# An antibody Fv against an HI1506-related protein

The binder covered a mixed surface on an HI1506-related protein from Pseudomonadota: a strand region rich in histidine and nonpolar side chains, an adjoining acidic helical stretch, and nearby loops. Every structure and every shift in binding described here came from computation, not experiment.

Target sequence: MPQFIRITAKPREGFRRAGMHHPATAVDHPIDTLSDEDIAALKGEPRLIVETVEIDTPAPAKKVPAKKVAQTK

Starting Fv: VH: EVQLLESGGGLVQPGGSLRLSCAASGFTLSRQLISWVRQAPGKGLEWVSAIIGRGSYAYYADSVKGRFTISRDNSKNTLYLQMNSLRAEDTAVYYCARFTLFGSDGRTLWGRGTLVTVSS VL: QSVLTQPPSVSAAPGQKVTISCSGSSSNIGYLGISWYQQLPGTAPKLLIYDNDQRPSGIPDRFSGSKSGTSATLGITGLQTGDEADYYCGTLVSGNISRVFGGGTKLTVL

Folding the sequences together gives this model.
Amino acid sequence: MPQFIRITAKPREGFRRAGMHHPATAVDHPIDTLSDEDIAALKGEPRLIVETVEIDTPAPAKKVPAKKVAQTK
Amino acid sequence: EVQLLESGGGLVQPGGSLRLSCAASGFTLSRQLISWVRQAPGKGLEWVSAIIGRGSYAYYADSVKGRFTISRDNSKNTLYLQMNSLRAEDTAVYYCARFTLFGSDGRTLWGRGTLVTVSS
Amino acid sequence: QSVLTQPPSVSAAPGQKVTISCSGSSSNIGYLGISWYQQLPGTAPKLLIYDNDQRPSGIPDRFSGSKSGTSATLGITGLQTGDEADYYCGTLVSGNISRVFGGGTKLTVL
Repeated sequence: MPQFIRITAKPREGFRRAGMHHPATAVDHPIDTLSDEDIAALKGEPRLIVETVEIDTPAPAKKVPAKKVAQTK
Repeated sequence: EVQLLESGGGLVQPGGSLRLSCAASGFTLSRQLISWVRQAPGKGLEWVSAIIGRGSYAYYADSVKGRFTISRDNSKNTLYLQMNSLRAEDTAVYYCARFTLFGSDGRTLWGRGTLVTVSS
Repeated sequence: QSVLTQPPSVSAAPGQKVTISCSGSSSNIGYLGISWYQQLPGTAPKLLIYDNDQRPSGIPDRFSGSKSGTSATLGITGLQTGDEADYYCGTLVSGNISRVFGGGTKLTVL
């Protein structure tokens, strides 16, 4: 199974790190697209949730459903 | 100098086969997301295929699934596209491209393209 | 099924400004950043803008990008005859492996 890095920004507006803006929804990136320095920077960033996953076909990121977002505000 | 160079294009009849090559120089293909993108004459850009996981995992546009096979030979630092059951609509310039998602953006790279013409 | 829609052509005189639009959906432009590519006649595409509004080194600041919702815009000010080219927007789909591109916009400088 290919490796992906799953990144979710904690701030609702997202967070820019490692040369890219990360949304507040989980997004899978092929680990092949990152240098070791980028991986370390992402994993060490307190404003990002970062995990390594093994999946055949990544799902596209999904926005938090509007009904659920309205309930949390 | 960092380069991608495509080769193997030519004229082929419908139903025929052709193998394209993309030789990388100045960097190693391993740990890179390299893709094939094509452009039909007078038309726009269309993503075709990509390979990850040291050449073990391949992804295809629906229009080419089952007919095209992407592969990579790391010892030759070369990406391939095997095209079978070719159709007239496959006529295009085929580019290989390295797309950079993270880090410095100056590393996005396109080859020169190689022309494939599918015609009777 | 992500389709990015661009006008087929735009034109303006040297020194003027143009904008080129790119309309998509929440599964592409609304999901991740958009890139813009310039293709001069007879050449391969070249990256102009990435991540909505970022310029690579060597791209002059008269090229600019923006995004609002599911729509993006490339702006070119101080038009030069050398800007005459095809311009494509592009973005990632299917978990950042595949790409989708707009149909392209031919810029004529007259």

Numbering runs sequentially along each chain. Binder residues are marked VH or VL, and all others belong to the target. Each mutant was made from, and compared with, the best design so far, called the template.

## 1. VH 59, VH 101 and VL 51

With phenylalanine in place of both VH Tyr59 and VH Leu101, and leucine in place of VL Asp51, the mutant underperformed the starting design in silico. It had no reliable pose. Both VH residues had only grazed the target, whereas VL Asp51, in CDR-L2, had formed a salt bridge with Arg16 and a hydrogen bond to the His21 backbone. Leucine can do neither, a plausible but unisolated cause.

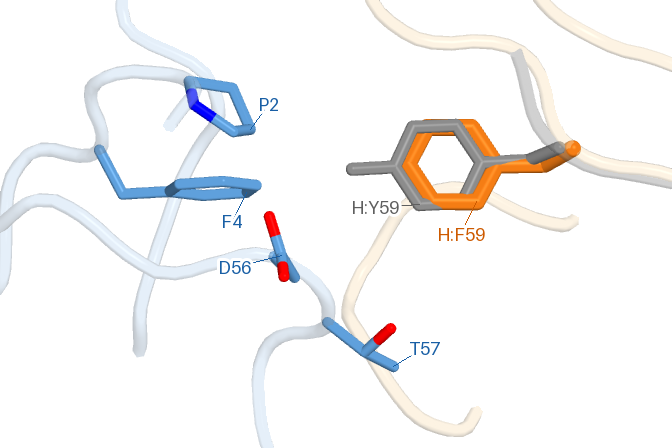
Phenylalanine in place of VH Tyr59 near Pro2, Asp56 and Thr57, with the old side chain gray, the new one orange and target residues blue. Throughout, dashed lines are the polar contacts of just the one model drawn; some don't hold up in repeat predictions, and the text doesn't count them.

## 2. VH 103 and VL 31

Isoleucine in place of VH Gly103 and phenylalanine in place of VL Tyr31 underperformed in silico. VH Gly103, in CDR-H3, had made a backbone-to-backbone hydrogen bond with Ala18, and VL Tyr31 had rested on Val27 and Ala61. A branched side chain may have hindered that close backbone approach, though no dependable pose emerged to show it.

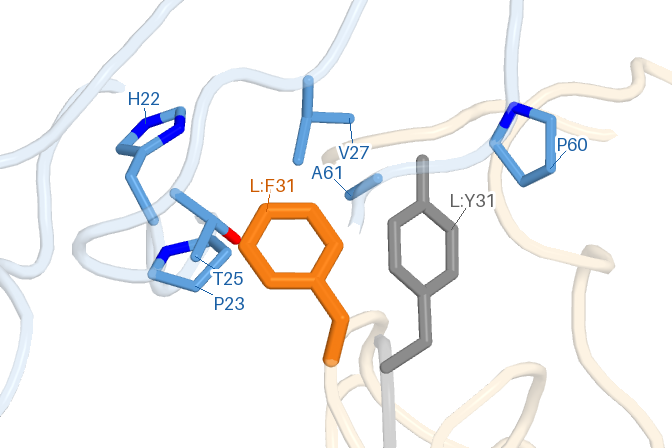
Phenylalanine in place of VL Tyr31, near Pro23, Val27 and Ala61.

## 3. VH 101 and VL 95

A mutant with proline in place of VH Leu101 and serine in place of VL Gly95 outperformed the template in silico and replaced it. Both positions went from glancing contact to real packing, VH Pro101 against Met20 and Thr33, and VL Ser95 against Phe4. Elsewhere, VH Leu33 reached Pro30, VH Ile52 reached Asp32, and VH Thr100 gained a hydrogen bond to the Thr33 backbone. Both substitutions restrict backbone freedom, so either may have steadied its CDR3 loop.

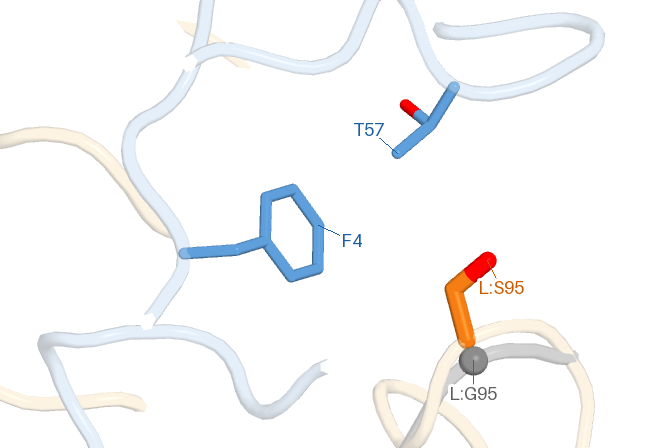
Serine in place of VL Gly95, beside Phe4 and Thr57.

## 4. VH 58, VL 50 and VL 95

Glycine in place of VH Ala58, tryptophan in place of VL Tyr50 and isoleucine in place of VL Ser95 underperformed badly in silico. The mutant could not be placed with confidence. VH Ala58 had only skimmed the Ala59–Ala61 loop, and the framework residue VL Tyr50 had brushed Gly19. Isoleucine may have crowded Phe4, where the small serine had fitted, but the other substitutions could also have contributed.

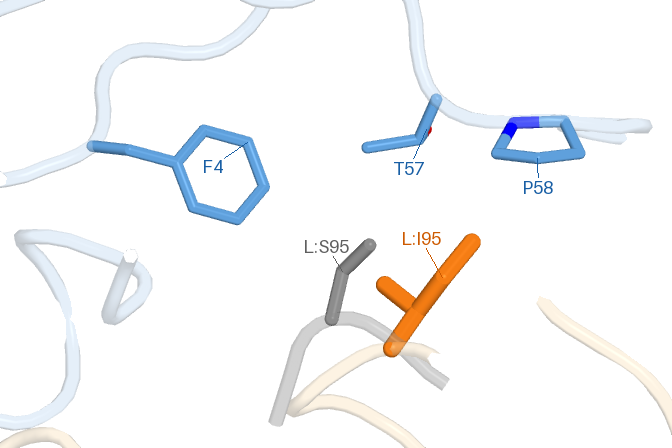
Isoleucine in place of VL Ser95, near Phe4, Thr57 and Pro58.

## 5. VL 31 and VL 96

Serine in place of VL Tyr31, together with glycine in place of VL Asn96, underperformed in silico. VL position 31 merely traded a faint contact with Val27 for one with Pro23. In CDR-L3, however, VL Asn96 had hydrogen-bonded to His29 and the Asp28 backbone, and glycine gave up those bonds. Leaving this strand without a polar partner probably mattered.

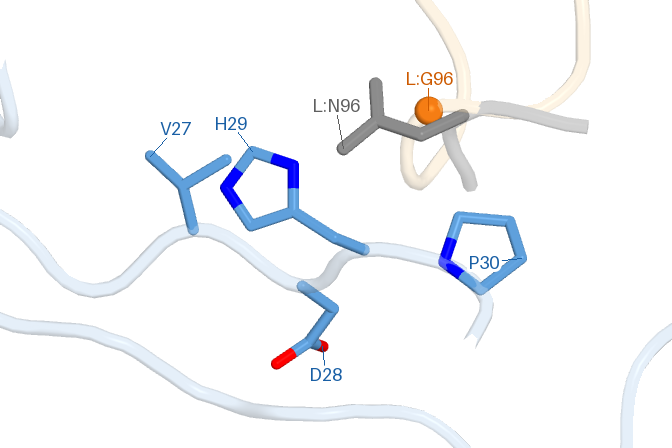
Glycine in place of VL Asn96, opposite Asp28, His29 and Pro30.

## 6. VH 57 and VL 54

The mutant carrying methionine in place of VH Tyr57 and aspartate in place of VL Gln54 underperformed by a wide margin in silico. Its pose was uncertain. VH Tyr57, in CDR-H2, had lain against Met1 and Pro2 and hydrogen-bonded to the Met1 backbone, while VL Gln54 had packed against Arg16. Methionine lacks both ring and hydroxyl, and the shorter aspartate may not have reached Arg16 despite its complementary charge.

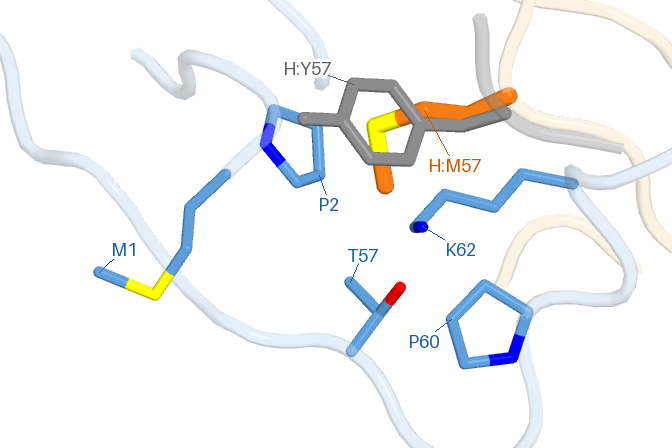
Methionine in place of VH Tyr57, near Met1 and Pro2.

## 7. VH 59 and VL 32

Aspartate in place of VH Tyr59 and phenylalanine in place of VL Leu32 also underperformed heavily in silico, leaving no trustworthy pose. In this template, VH Tyr59 both packed against and hydrogen-bonded to Thr57, and VL Leu32 covered Met20 and Val27. A short, charged aspartate seemed a poor stand-in for the ring, although the two effects could not be separated.

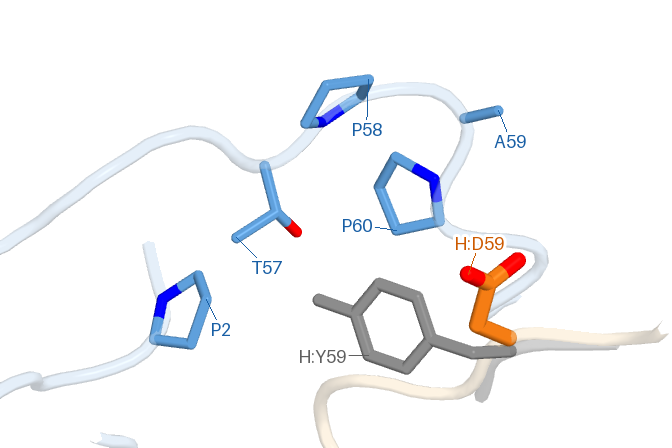
Aspartate in place of VH Tyr59, near Thr57, Pro58 and Pro60.

## 8. VH 57, VH 101 and VH 102

With glutamate in place of VH Tyr57, tyrosine in place of VH Pro101 and methionine in place of VH Phe102, the mutant underperformed severely in silico. No convincing pose was found. VH Phe102 had nestled among Ile7, Met20, His22, His29, Thr33 and Leu34, a largely nonpolar pocket that a flexible methionine may fill less well. The residues packed against Met1 and Pro2, and against Met20 and Thr33, had changed too.

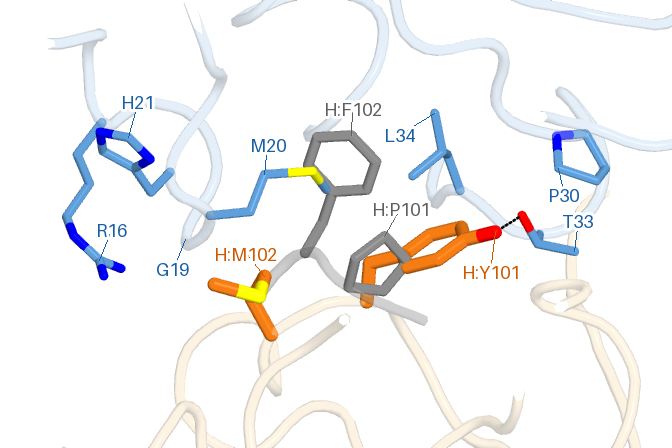
Tyrosine in place of VH Pro101 and methionine in place of VH Phe102, near Met20, Thr33 and Leu34.

## 9. VH 104, VL 32 and VL 96

Proline in place of VH Ser104, tyrosine in place of VL Leu32 and glycine in place of VL Asn96 outperformed the template in silico, and all were carried forward. The pose shifted, and VH Pro101 lost Thr33. VH position 104 made no steady contact before or after. VL Tyr32 left Met20 but kept Val27, packed against His29 and hydrogen-bonded to the Asp28 backbone. It thus took over the partners of VL Asn96, which may explain why glycine was acceptable here, unlike in mutant 5.

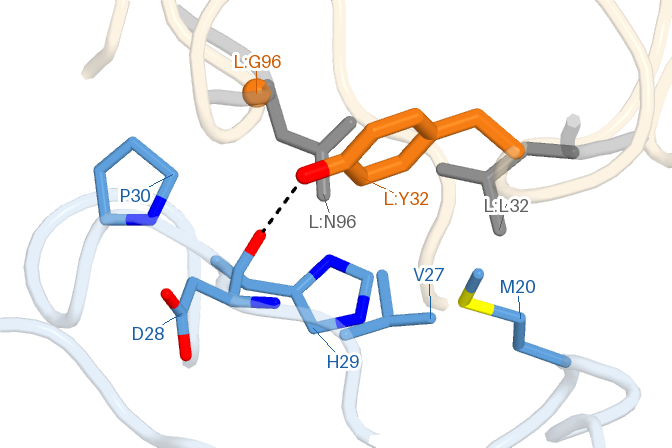
Tyrosine in place of VL Leu32 and glycine in place of VL Asn96, beside Val27, Asp28 and His29.

## 10. VL 31 and VL 94

Serine in place of VL Tyr31 and asparagine in place of VL Ser94 gave a mutant that outperformed in silico and became the template. VL Ser31 still packed against Val27, so a ring appeared unnecessary there. VL position 94 only moved its light touch from Ala59 to Pro58. These local contacts explained little, but the pose shifted and VH Tyr59 regained its hydrogen bond to Thr57.

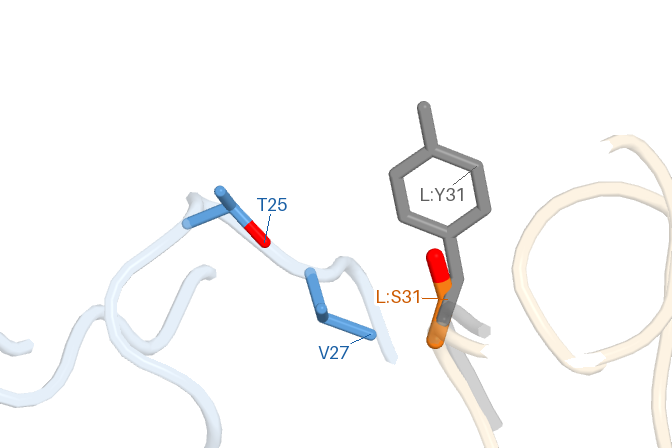
Serine in place of VL Tyr31, near Thr25 and Val27.

## 11. VH 102 and VL 32

Tyrosine in place of VH Phe102, paired with glycine in place of VL Tyr32, underperformed sharply in silico. In an altered pose, VH Tyr102 kept Met20, His29 and Leu34 but lost Ile7, His22 and Leu42, suggesting that the pocket resisted a hydroxyl. VL Gly32 abandoned the Val27–His29 strand, and VL Ser31 lost Val27 as well. Either substitution could have been costly.

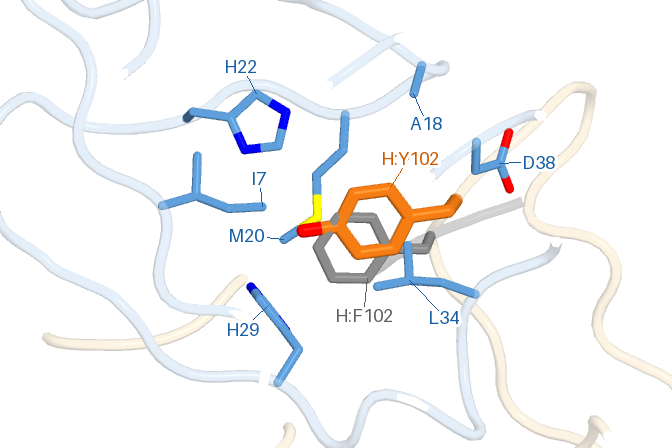
Tyrosine in place of VH Phe102, near Ile7, Met20, His22, His29 and Leu34.

## 12. VH 56, VH 59 and VL 51

The combination of asparagine in place of VH Ser56, leucine in place of VH Tyr59 and alanine in place of VL Asp51 underperformed in silico. VH position 56, which had barely reached Lys63, gained a backbone hydrogen bond with Ala61 as the pose moved. Against that, VH Leu59 lost Thr57 and Pro60, VL Ala51 lost Met20, His21 and the Arg16 salt bridge, and VL Ile97 came off Thr57. The new bond apparently could not compensate.

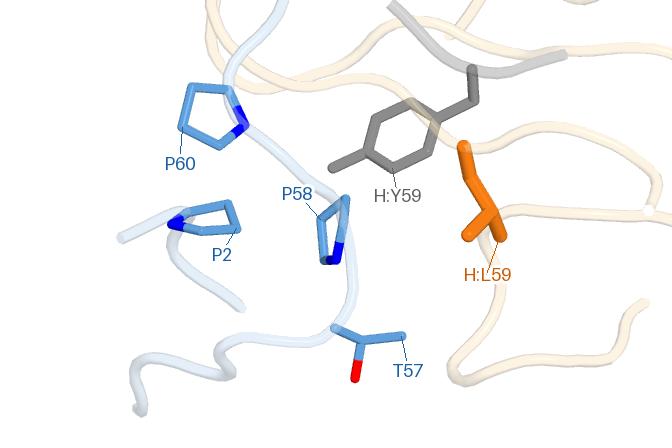
Leucine in place of VH Tyr59, near Thr57 and Pro60.

## 13. VH 55 and VL 97

Aspartate in place of VH Gly55 and proline in place of VL Ile97 greatly underperformed in silico. The binding mode was left unresolved. VH Gly55 had only grazed Val64, while VL Ile97 had packed against Phe4 and Thr57. Proline may have shortened that nonpolar reach or distorted CDR-L3, and the new charge in CDR-H2 may have added to the cost.

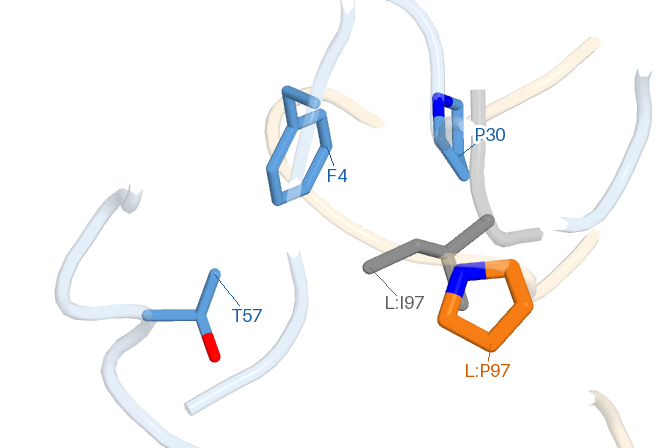
Proline in place of VL Ile97, near Phe4, Pro30 and Thr57.

## 14. VL 95 and VL 96

Given leucine in place of VL Ser95 and arginine in place of VL Gly96, the mutant underperformed markedly in silico. VL Leu95 retained Phe4, and VL Arg96 packed against His29 and Pro30 and hydrogen-bonded to the Asp28 backbone. Yet the pose shifted, VL Tyr32 lost its own bond to Asp28, and both it and VL Ser31 left Val27. The bulkier CDR-L3 seemed to compete with CDR-L1 for the same strand.

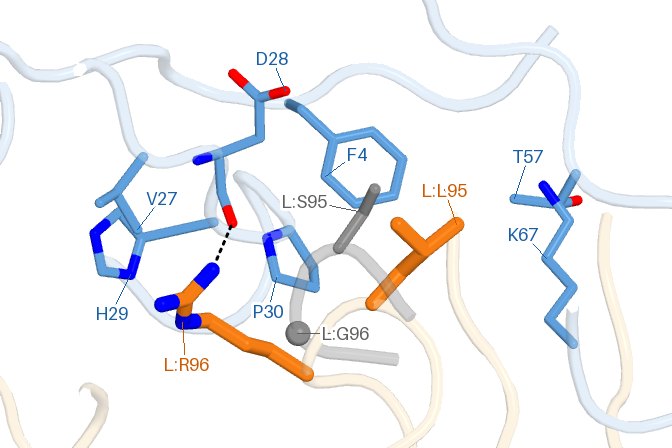
Leucine in place of VL Ser95 and arginine in place of VL Gly96, near Phe4, Asp28, His29 and Pro30.

## 15. VH 51, VH 59 and VL 96

Asparagine in place of VH Ile51, phenylalanine in place of VH Tyr59 and lysine in place of VL Gly96 substantially underperformed in silico, without a credible pose. VH Ile51 had offered Val64 a nonpolar partner, and VH Tyr59 had hydrogen-bonded to Thr57, which a phenylalanine ring cannot do. Lysine, like arginine before it, may have crowded VL Tyr32 near Asp28.

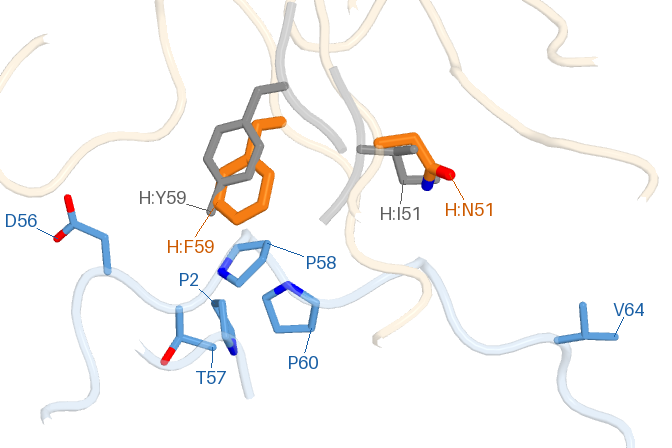
Asparagine in place of VH Ile51 and phenylalanine in place of VH Tyr59, near Thr57, Pro60 and Val64.

## 16. VH 101 and VL 50

With leucine in place of VH Pro101 and glycine in place of VL Tyr50, the mutant roughly matched the template in silico and was not kept. Leucine packed against Met20 as proline had, while VL position 50 lost only its faint contact with Gly19. The pose shifted and VH Thr100 lost its bond to Thr33, but neither original side chain appeared essential.

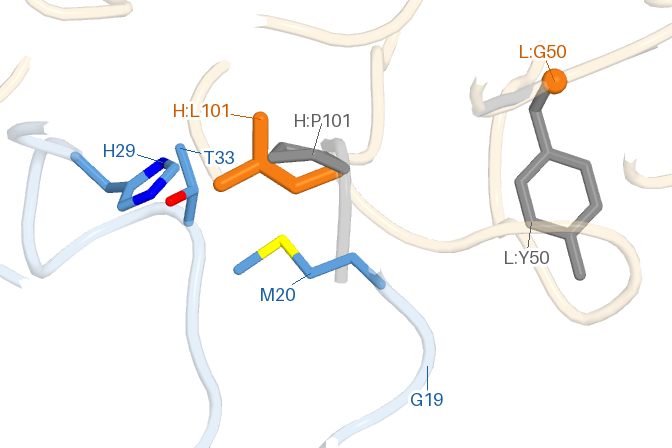
Leucine in place of VH Pro101 and glycine in place of VL Tyr50, near Gly19, Met20 and Thr33.

## 17. VH 101 and VL 32

Leucine in place of both VH Pro101 and VL Tyr32 underperformed by a large margin in silico. VH Leu101 again held Met20. VL Leu32 kept Val27 but lost His29 and the Asp28 hydrogen bond, and VL Ser31 slipped off Val27 as the pose changed. Because mutant 16 had tolerated VH Leu101, removing VL Tyr32 was the likelier cause, particularly with VL Asn96 no longer there to bond to the strand.

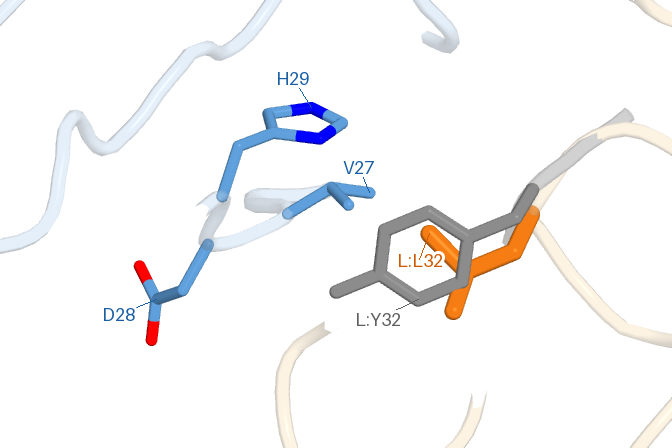
Leucine in place of VL Tyr32, beside Val27, Asp28 and His29.

## The resulting design

Mutant 10 was the best overall and far outperformed the starting design in silico, although its predicted interface was only moderately certain. It carried VH Pro101 and VH Pro104, together with VL Ser31, VL Tyr32, VL Asn94, VL Ser95 and VL Gly96.

Final Fv: VH: EVQLLESGGGLVQPGGSLRLSCAASGFTLSRQLISWVRQAPGKGLEWVSAIIGRGSYAYYADSVKGRFTISRDNSKNTLYLQMNSLRAEDTAVYYCARFTPFGPDGRTLWGRGTLVTVSS VL: QSVLTQPPSVSAAPGQKVTISCSGSSSNIGSYGISWYQQLPGTAPKLLIYDNDQRPSGIPDRFSGSKSGTSATLGITGLQTGDEADYYCGTLVNSGISRVFGGGTKLTVL

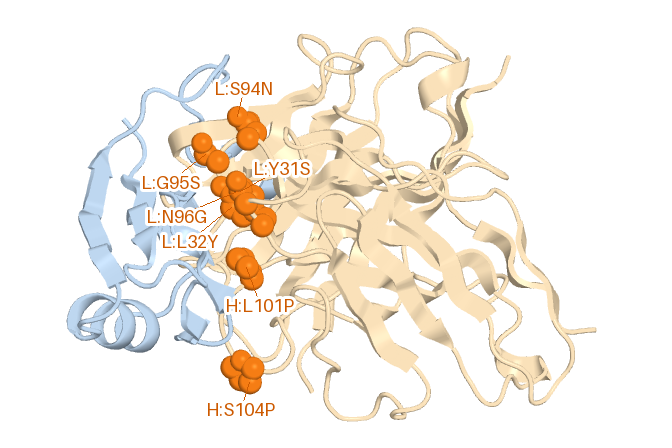
The final complex, with the target pale blue, the binder pale orange and side chains that differ from the start as orange spheres.

## What the target wants

The predictions favor phenylalanine at VH 102, in the pocket lined by Ile7, Met20, His22, His29, Leu34 and Leu42. Beside it, they favor proline or leucine at VH 101 against Met20, and glycine at VH 103 against the Ala18 backbone. The Val27–His29 strand is best served by VL Tyr32, which both packs and hydrogen-bonds, with small neighbors at VL 31 and VL 96. Phe4 suits VL Ser95 and VL Ile97.

Around the edge, the modelled interface keeps VH Tyr57 on Met1 and Pro2, VH Tyr59 on Thr57, and VH Ile51 on Val64. Its charges are complementary, pairing VL Asp51 with Arg16, VH Arg31 with Asp36, and VH Arg107 with Asp38.

The predictions argue against replacing those tyrosines or VH Phe102, neutralizing VL Asp51, and putting bulky side chains at VL 95 or long basic ones at VL 96. Because substitutions were always tested in groups, each of these preferences remains an inference.